Side-chain replacements in an antibody Fv against a RelE/ParE family toxin

The target is a type II toxin-antitoxin system RelE/ParE family toxin from Lachnospiraceae.

Target sequence: MLNVDFYHKSNGECSVREYLDSLTPKLRTKMLRSIMLLEEFGTGLRMPYSGAIGDGIFELRSIVGNDITRVLYFFVEGNTAILTNGFTKKTQKTPAGKIKKANLYRTDYYMKNNSKE

Starting Fv, numbered sequentially along each chain: VH: EVKLQESGAELVKPGASVKLSCKASGYTFTGYYIDWVKQRPGQGLEWIGNIDPENGKTNYNEKFKNKATLTVDTSSSTAYMQLSSLTSDDSAVYYCARRPSLDDENFDPVLDFWGQGTSVTVSS VL: DIVMTQSQKFMSTSVGDRVSITCKASQNGSIRFSWYQQKPGKSPKPLIYWIVFRDTGVPDRFTGSRSGTDFTLTISNVQSEDLADYFCEQKRGLRGTFGAGTKLELK

Folding the sequences together gives this model.
């Protein structure tokens, strides 16, 4: 069983919470179910729910109709995944800008926790 | 309007039993677990257990499995908790509360609606 | 079972302050972690679910967070109506476990 945490910016903002709050109840519920699956299966979680997208960044997915909700995450020590940011796209491809943001948040996470990957 | 109406205050003697009721209205009774929670004066909340009204299946806190018995009557949309072999430690306010089940449309894992509480006083 | 410890039974504050209430799990818990508010003479009401999400009608000044086994409820710009007892709950499977509570009081 995996611990799941939320990345918080220095000002206390939580990008994933804000993203999920912006969704309809149905979209939010489906993504929350995906997060529960990540907690249960950890590194064993596979397509269609999760996939690696490079450099230790992973993508959690949920599909409702034409909308694909996604949350990016990375693993840290202590059997923990950190959720960084979310977005909705109609296509399968993860935008490069969202991956870059996840990496910036990961770097900030390690700086604040004074930890090594 | 969702409502959980609990039975009235009980004054009972040590060694007796009491049966508390929690009548649900304003929602589909069999679609939600009913949880029971104990609160003694000046102390926090203690989870006693829950019951699935659809099939009568119960889950108990180990501390309470020989103290509390949870049942339901789906025809009256009422949940019951019987407390047996009462002692002064059982003097408390007892709440019923509902907990949503997981599904695609109704996903809220908190105790979203609570009864008003039933005071039980065990006096010698 | 998981034991949820709220080490501070009482916390004193003033209107406008920022306070943090902590709940510590005895072992790693689930994302299904919640905060409840209970005003005197009233039943508890849900405040935060899944660590960070506010229930309907809960003001933005309430935020939740987690670091390892430490869960935190932060109230920024405390208002007089925020003076209450606060309880954490960890749910694992169908079982819930509550902390003993923290009473937020005025100085």
């Amino acid at each position: 069983m995996l611990n799941v945490d939320f990345y918080h910016k220095s000002n206390g903002e939580c990008s994933v919470r804000e993203y999920l709050d912006s969704l309809t109840p149905k979209l939010r519920t489906k993504m929350l179910r995906s997060i529960m699956l990540l907690e249960e299966f950890g590194t064993g979680l596979r397509m269609p729910y999760s996939g690696a997208i490079g450099d230790g960044i992973f993508e959690l997915r949920s599909i409702v109709g034409n909308d694909i909700t996604r949350v990016l995450y990375f693993f840290v020590e202590g059997n923990t995944a950190i959720l960084t940011n979310g977005f909705t796209k109609k296509t399968q491809k993860t935008p490069a800008g969202k991956i870059k943001k996840a990496n910036l948040y990961r770097t900030d996470y390690y700086m604040k926790n004074n930890s090594k990957e | 309007e969702v409502k959980l109406q609990e039975s009235g205050a009980e004054l009972v003697k040590p060694g007796a039993s009491v049966k508390l009721s929690c009548k649900a209205s304003g929602y589909t009774f069999t679609g939600y677990y009913i949880d029971w929670v104990k609160q003694r004066p000046g102390q926090g909340l203690e989870w006693i257990g829950n019951i699935d009204p659809e099939n009568g299946k119960t889950n108990y806190n180990e501390k309470f499995k020989n103290k509390a018995t949870l049942t339901v009557d789906t025809s009256s949309s009422t949940a019951y908790m019987q407390l047996s072999s009462l002692t002064s430690d059982d003097s408390a306010v007892y709440y019923c509360a509902r907990r949503p089940s997981l599904d695609d449309e109704n996903f809220d894992p908190v105790l979203d609606f609570w009864g008003q509480g039933t005071s039980v006083t065990v006096s010698s | 079972d998981i034991v949820m410890t709220q080490s501070q039974k009482f916390m004193s504050t003033s209107v406008g302050d920022r306070v943090s209430i902590t709940c510590k799990a005895s072992q790693n818990g689930s994302i299904r972690f919640s905060w409840y508010q209970q005003k005197p003479g009233k039943s508890p009401k849900p405040l935060i679910y899944w660590i960070v999400f506010r229930d309907t009608g809960v003001p933005d000044r309430f935020t939740g967070s987690r670091s390892g086994t430490d869960f935190t409820l932060t109230i920024s710009n405390v208002q007089s109506e925020d003076l209450a007892d606060y309880f954490c709950e960890q749910k694992r499977g169908l079982r819930g476990t509550f902390g003993a509570g923290t009473k937020l009081e005025l100085k």

Every structure and every effect on binding described here comes from computation, and none has been measured.

The first trial makes the replacement light V52Y, and computed binding goes up. The valine, in CDR-L2, rests against target Phe6 and Arg17. Tyrosine keeps these contacts and adds a hydrogen bond to target His8, which suggests that the site suits a longer side chain with a ring and a polar tip. The Fv also shifts: light Arg32 gains a salt bridge to target Glu39, while heavy Glu105 loses its bridge to target Lys26. This design becomes the baseline.

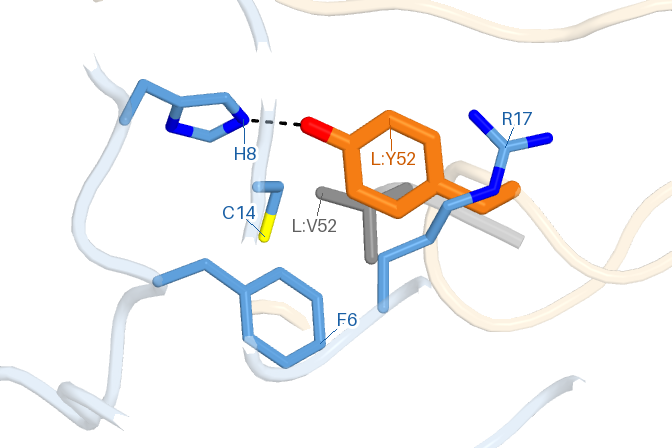
Light V52Y beside target Phe6, His8 and Arg17, with the old side chain gray, the new one orange and target residues blue. In every panel, a dashed line is a polar contact in that particular model; the description keeps to bonds found in a majority of the models.

With heavy L102E/light I31L, computed binding goes down. In CDR-H3, Glu102 still lies against target Met36 but lacks the leucine's backbone hydrogen bond to target Arg33. In CDR-L1, Leu31 stays on target Val4 and Phe6, but exchanges a main-chain hydrogen bond with Val4 for a backbone bond to target Glu39. Light Arg32 loses its salt bridge to that glutamate. Either replacement could be responsible, and the baseline stands.

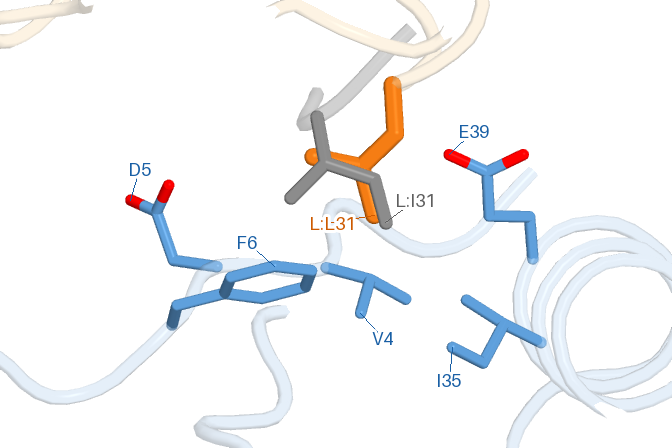
Light I31L with target Val4, Asp5, Phe6, Ile35 and Glu39.

The third trial combines heavy L102E/E105D with light I31L, and computed binding again goes down. Heavy Glu105 only grazes target Arg33, whereas Asp105 forms a salt bridge with target Lys26. Heavy Glu102, however, makes no lasting contact, light Leu31 and Ile51 are off target Phe6, and light Tyr52 loses its bond to target His8. The new charge pair apparently cannot offset these losses, and the set is dropped.

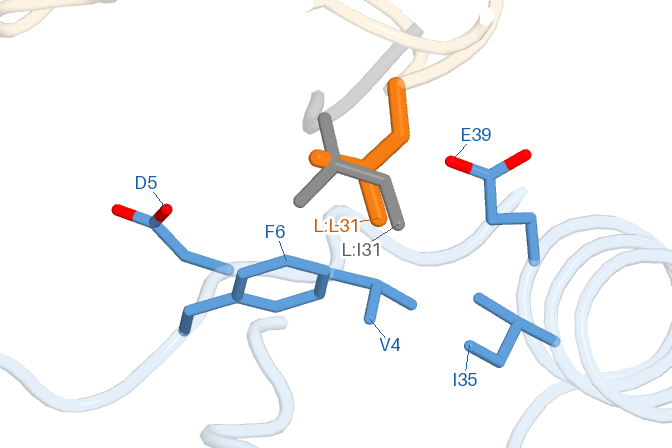
Light I31L in the third trial, near target Val4, Phe6 and Glu39.

Heavy L102E/light F53L sends computed binding up. Light Phe53, in CDR-L2, lies against target Leu20, Asp21 and Arg28, while the smaller leucine settles on Arg17 and Leu20 of the target helix. Heavy Glu102 keeps the backbone bond to target Arg33 but leaves Met36. As the Fv moves, light Tyr52 gains a hydrogen bond to target Asp5 and heavy Glu105 regains target Lys26, although light Arg32 lets go of target Glu39. Leucine may fit the helical surface better, but its effect is not isolated. Both replacements enter the baseline.

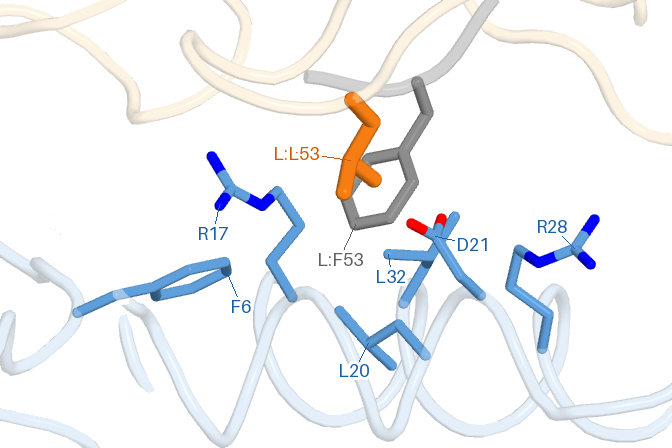
Light F53L among target Arg17, Leu20, Asp21 and Arg28.

Under light G29A/L53V, computed binding goes down sharply. In the baseline, light Gly29 skims target Met1, Asn3 and Glu39, and light Leu53 covers target Arg17 and Leu20. The variant cannot be placed reliably on the target, so there are no new contacts to compare. The shorter, beta-branched valine may fail to reach the helix, or alanine may disturb CDR-L1. Neither is kept.

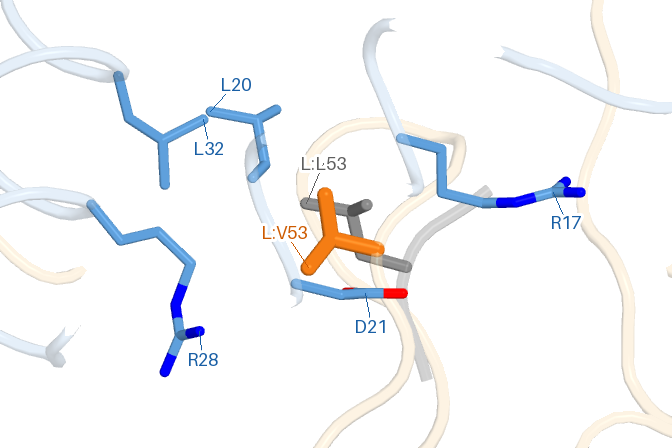
Light L53V with target Arg17, Leu20, Asp21, Arg28 and Leu32.

Next comes the framework replacement light Y49V, with which computed binding goes down. Tyrosine brushes target Arg28 and Leu32, and valine reaches only the arginine. Heavy Asp108 gains a salt bridge to that arginine, but light Trp50 comes off target Ile35 and light Ile31 off target Val4. The tyrosine may matter chiefly as a support for neighbouring side chains, and it stays in the baseline.

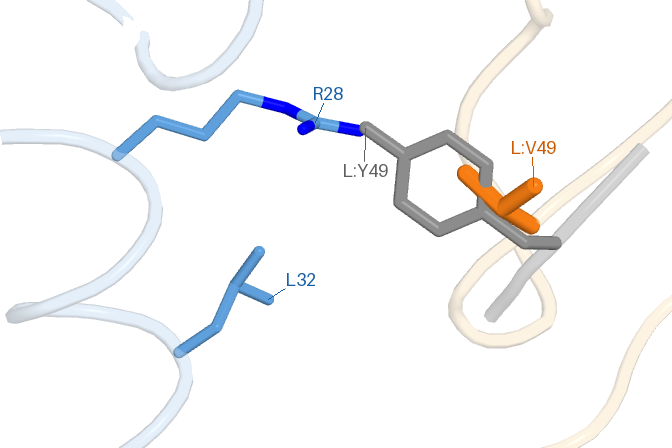
Light Y49V beside target Arg28 and Leu32.

When heavy E102L is joined to light Y52W/R92K, computed binding goes down. Light Tyr52 bonds to target Asp5 and touches Phe6 and His8. Tryptophan keeps target Phe6 but turns toward Arg17 and Leu20, with a hydrogen bond to Asp21. The Fv shifts, and light Ile31 loses target Val4 and Phe6. Heavy Leu102 makes only glancing contact with target Arg33 in place of the backbone bond, while light Lys92 lies on target Met1 as the arginine does. The larger ring may pull the light chain out of register, though the trial cannot separate the replacements. The baseline is unchanged.

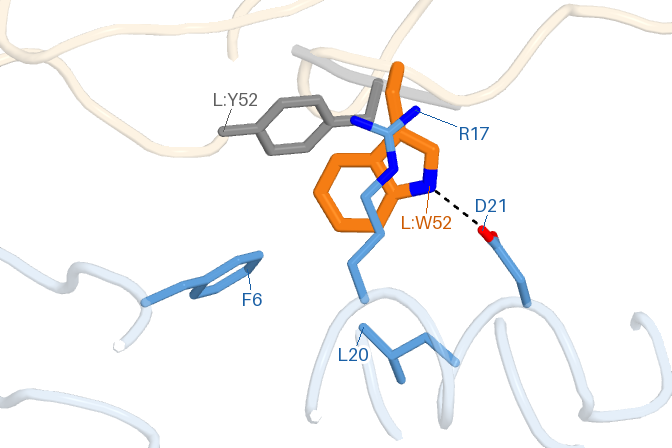
Light Y52W with target Phe6, Arg17, Leu20 and Asp21, the old binder laid onto the new pose.

The eighth trial introduces heavy D103F/light L94N, and computed binding goes up. Heavy Asp103 has no stable contact, whereas Phe103 hydrogen-bonds to target Arg33 through its backbone. Since the ring itself finds no partner, any benefit may come from the shape of CDR-H3 or the removal of a charge from this acidic loop. Light residue 94, in CDR-L3, makes no lasting contact in either form, so its share is unknown. Both are carried forward.

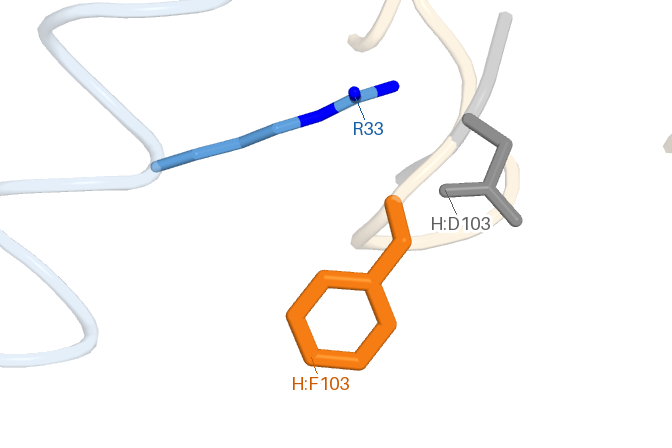
Heavy D103F beside target Arg33.

Light Y49A takes computed binding down. Alanine gives up the tyrosine's faint contacts with target Arg28 and Leu32. Light Leu53 now reaches that leucine, but heavy Phe103 loses its bond to target Arg33, heavy Phe107 leaves target Thr29, and light Ile31 again leaves target Val4. Valine and alanine both fare worse than tyrosine, which strengthens the inference that bulk here steadies the wider interface. The baseline keeps Tyr49.

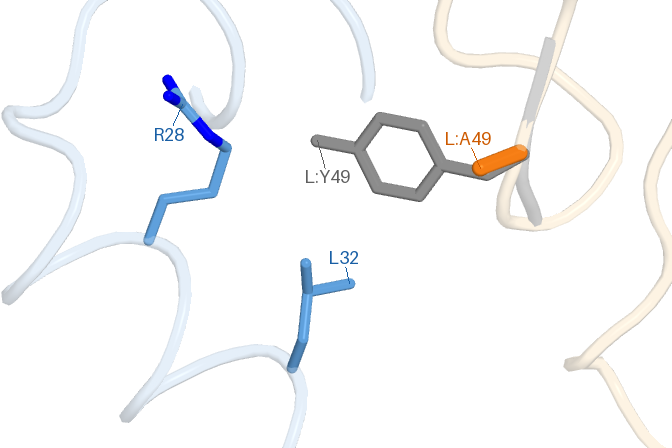
Light Y49A beside target Arg28 and Leu32.

For heavy E105D together with light G29I/I31L, computed binding goes up. Heavy Glu105 is only loosely in touch with the target, but the shorter aspartate forms salt bridges with target Lys30 and Arg33, a helical turn apart. Light Ile29 has no steady partner, and Leu31 keeps target Val4 and Phe6 while releasing the backbone bond to Glu39. That target glutamate pairs with light Arg32, and light Ser30 and Arg92 bond to the target backbone at Val4 and Leu2, respectively. E105D and I31L also appear in the unfavorable third trial, so their value seems to depend on the surrounding sequence. All three join the baseline.

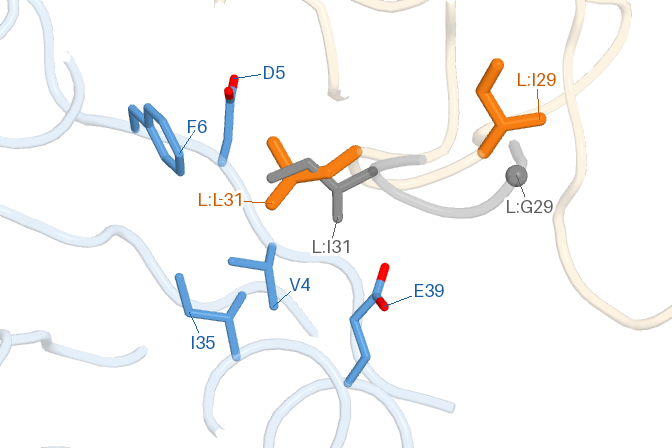
Light G29I/I31L with target Val4, Asp5, Phe6, Ile35 and Glu39.

With heavy F107L/light Y52D, computed binding goes far down. In the baseline, heavy Phe107 rests on target Met36 and bonds through its backbone to target Thr29, while light Tyr52 engages target Asp5, Phe6, His8 and Arg17. No dependable arrangement emerges for the variant. Losing both rings plausibly removes much packing, and aspartate might be repelled by target Asp5, but neither idea can be checked against contacts. The pair is discarded.

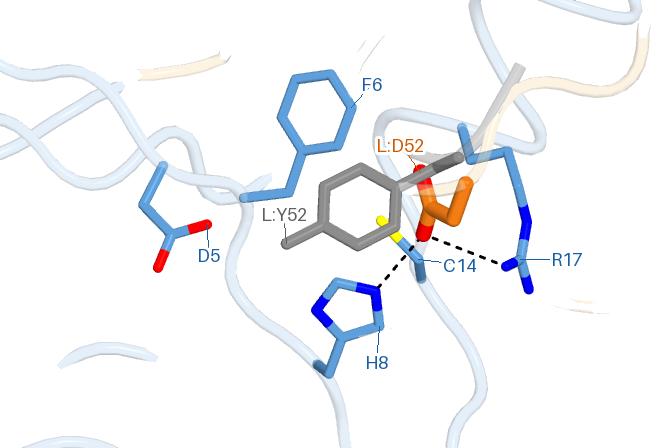
Light Y52D with target Asp5, Phe6, His8 and Arg17.

The single replacement light L53S drives computed binding steeply down. Leucine fits against target Arg17 and Leu20, whereas serine scarcely reaches Arg17 and Asp21. A small polar side chain probably cannot cover the nonpolar surface offered by a leucine and the stem of an arginine. The same need for reach would fit the earlier loss with valine. Leu53 remains in the baseline.

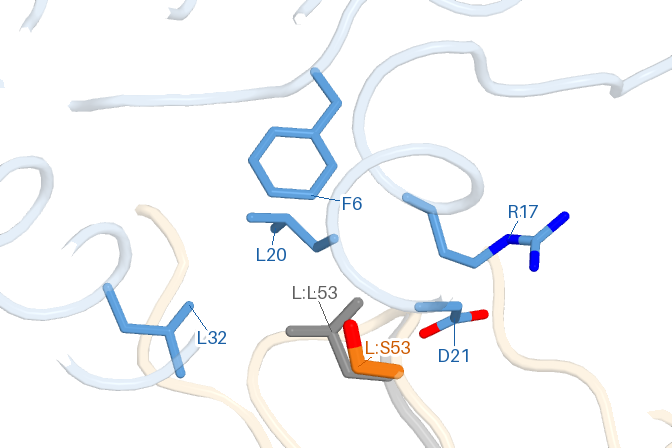
Light L53S among target Phe6, Arg17, Leu20, Asp21 and Leu32.

In the trial of heavy S101R/light Y52Q, computed binding goes down by a wide margin. Heavy residue 101 makes no stable contact as either serine or arginine. Light Gln52 touches target Phe6, Cys14 and Arg17 and hydrogen-bonds to His8, but the bond to target Asp5 disappears, and light Arg32 comes off target Met36. A flexible amide may be a poor substitute for a flat ring. The added arginine could also be unwelcome near a basic helix, so the cause remains open. The baseline holds.

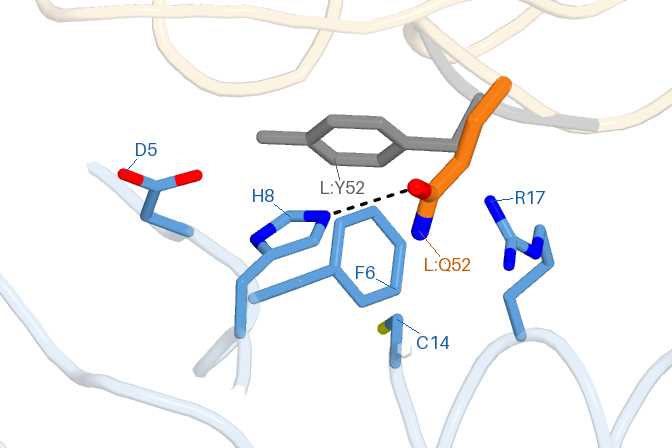
Light Y52Q with target Asp5, Phe6, His8, Cys14 and Arg17.

Heavy F107Y/light R92Q moves computed binding down. Heavy Tyr107 leans on target Thr29, without the phenylalanine's backbone bond there or its contact with Met36. Light Arg92 touches target Met1 and bonds to Leu2 and Asn3, and glutamine retains none of this. Light Ser30 also loses its bonds to target Val4 and Glu39. The hydroxyl may displace the ring, and glutamine may be too short to reach the target's N-terminus. Neither is adopted.

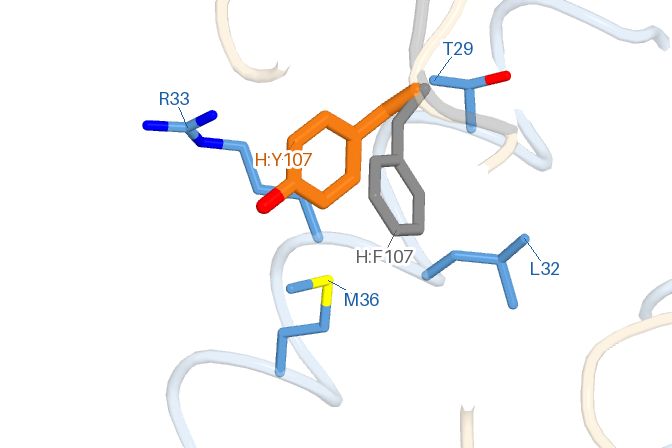
Heavy F107Y beside target Thr29, Leu32, Arg33 and Met36.

With heavy D104N/L111M, both in CDR-H3, computed binding goes up. Asp104 has a backbone hydrogen bond to target Arg33, whereas Asn104 merely brushes target Thr29. Heavy residue 111 has no lasting contact before or after. The contacts do not explain the gain, and both replacements pass into the baseline.

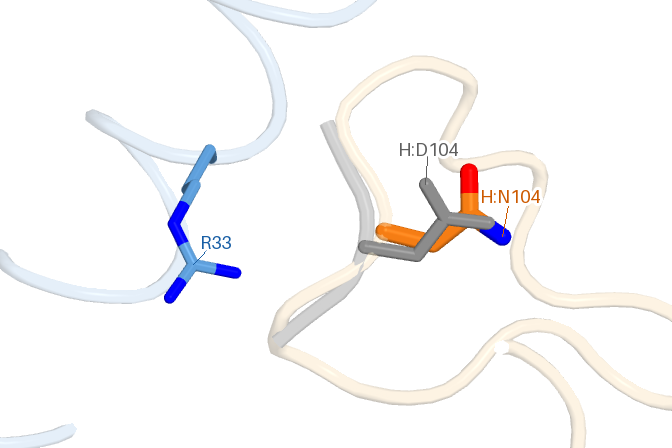
Heavy D104N near target Arg33.

This design is the best overall, with a confidently predicted interface and computed binding far above that of the start. It carries heavy L102E/D103F/D104N/E105D/L111M and light G29I/I31L/V52Y/F53L/L94N.

Final sequence: VH: EVKLQESGAELVKPGASVKLSCKASGYTFTGYYIDWVKQRPGQGLEWIGNIDPENGKTNYNEKFKNKATLTVDTSSSTAYMQLSSLTSDDSAVYYCARRPSEFNDNFDPVMDFWGQGTSVTVSS VL: DIVMTQSQKFMSTSVGDRVSITCKASQNISLRFSWYQQKPGKSPKPLIYWIYLRDTGVPDRFTGSRSGTDFTLTISNVQSEDLADYFCEQKRGNRGTFGAGTKLELK

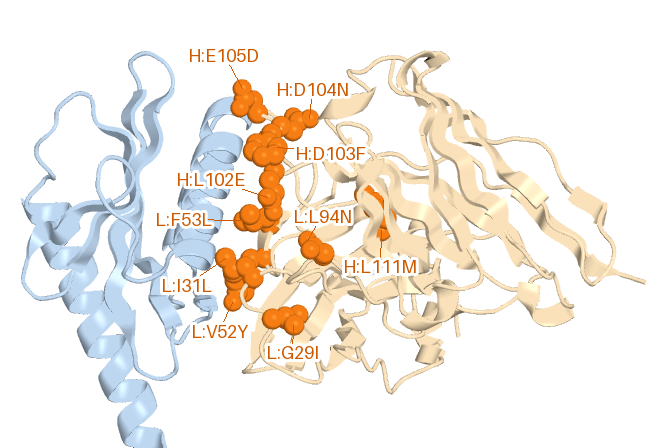
The final complex, with the target pale blue, the binder pale orange and side chains that differ from the start as orange spheres.

Against this target, the predictions favor an interface carried mainly by the light chain. The clearest preferences, each backed by a single replacement, are a tyrosine at light 52 to combine packing on target Phe6 with hydrogen bonding, a sizeable nonpolar residue such as leucine at light 53 against target Arg17 and Leu20, and a supporting tyrosine at light 49. In the favored model, light Trp50 and heavy Phe107 together cover the helical patch of target Leu32, Ile35 and Met36, and an aliphatic residue at light 31 covers target Val4 and Phe6.

Polar partners surround this packing: light Ser30 and Arg32 for target Glu39, light Arg66 for target Asp5, and light Arg92 for target Leu2 and Asn3. CDR-H3 accepts more change and holds target Thr29 and Arg33 through its backbone. The predictions disfavor small side chains at light 49 and 53. On the weaker evidence of combined replacements, they also disfavor tryptophan, aspartate or glutamine at light 52 and departures from heavy Phe107 or light Arg92. A new salt bridge is no assurance of better computed binding when packing is lost elsewhere.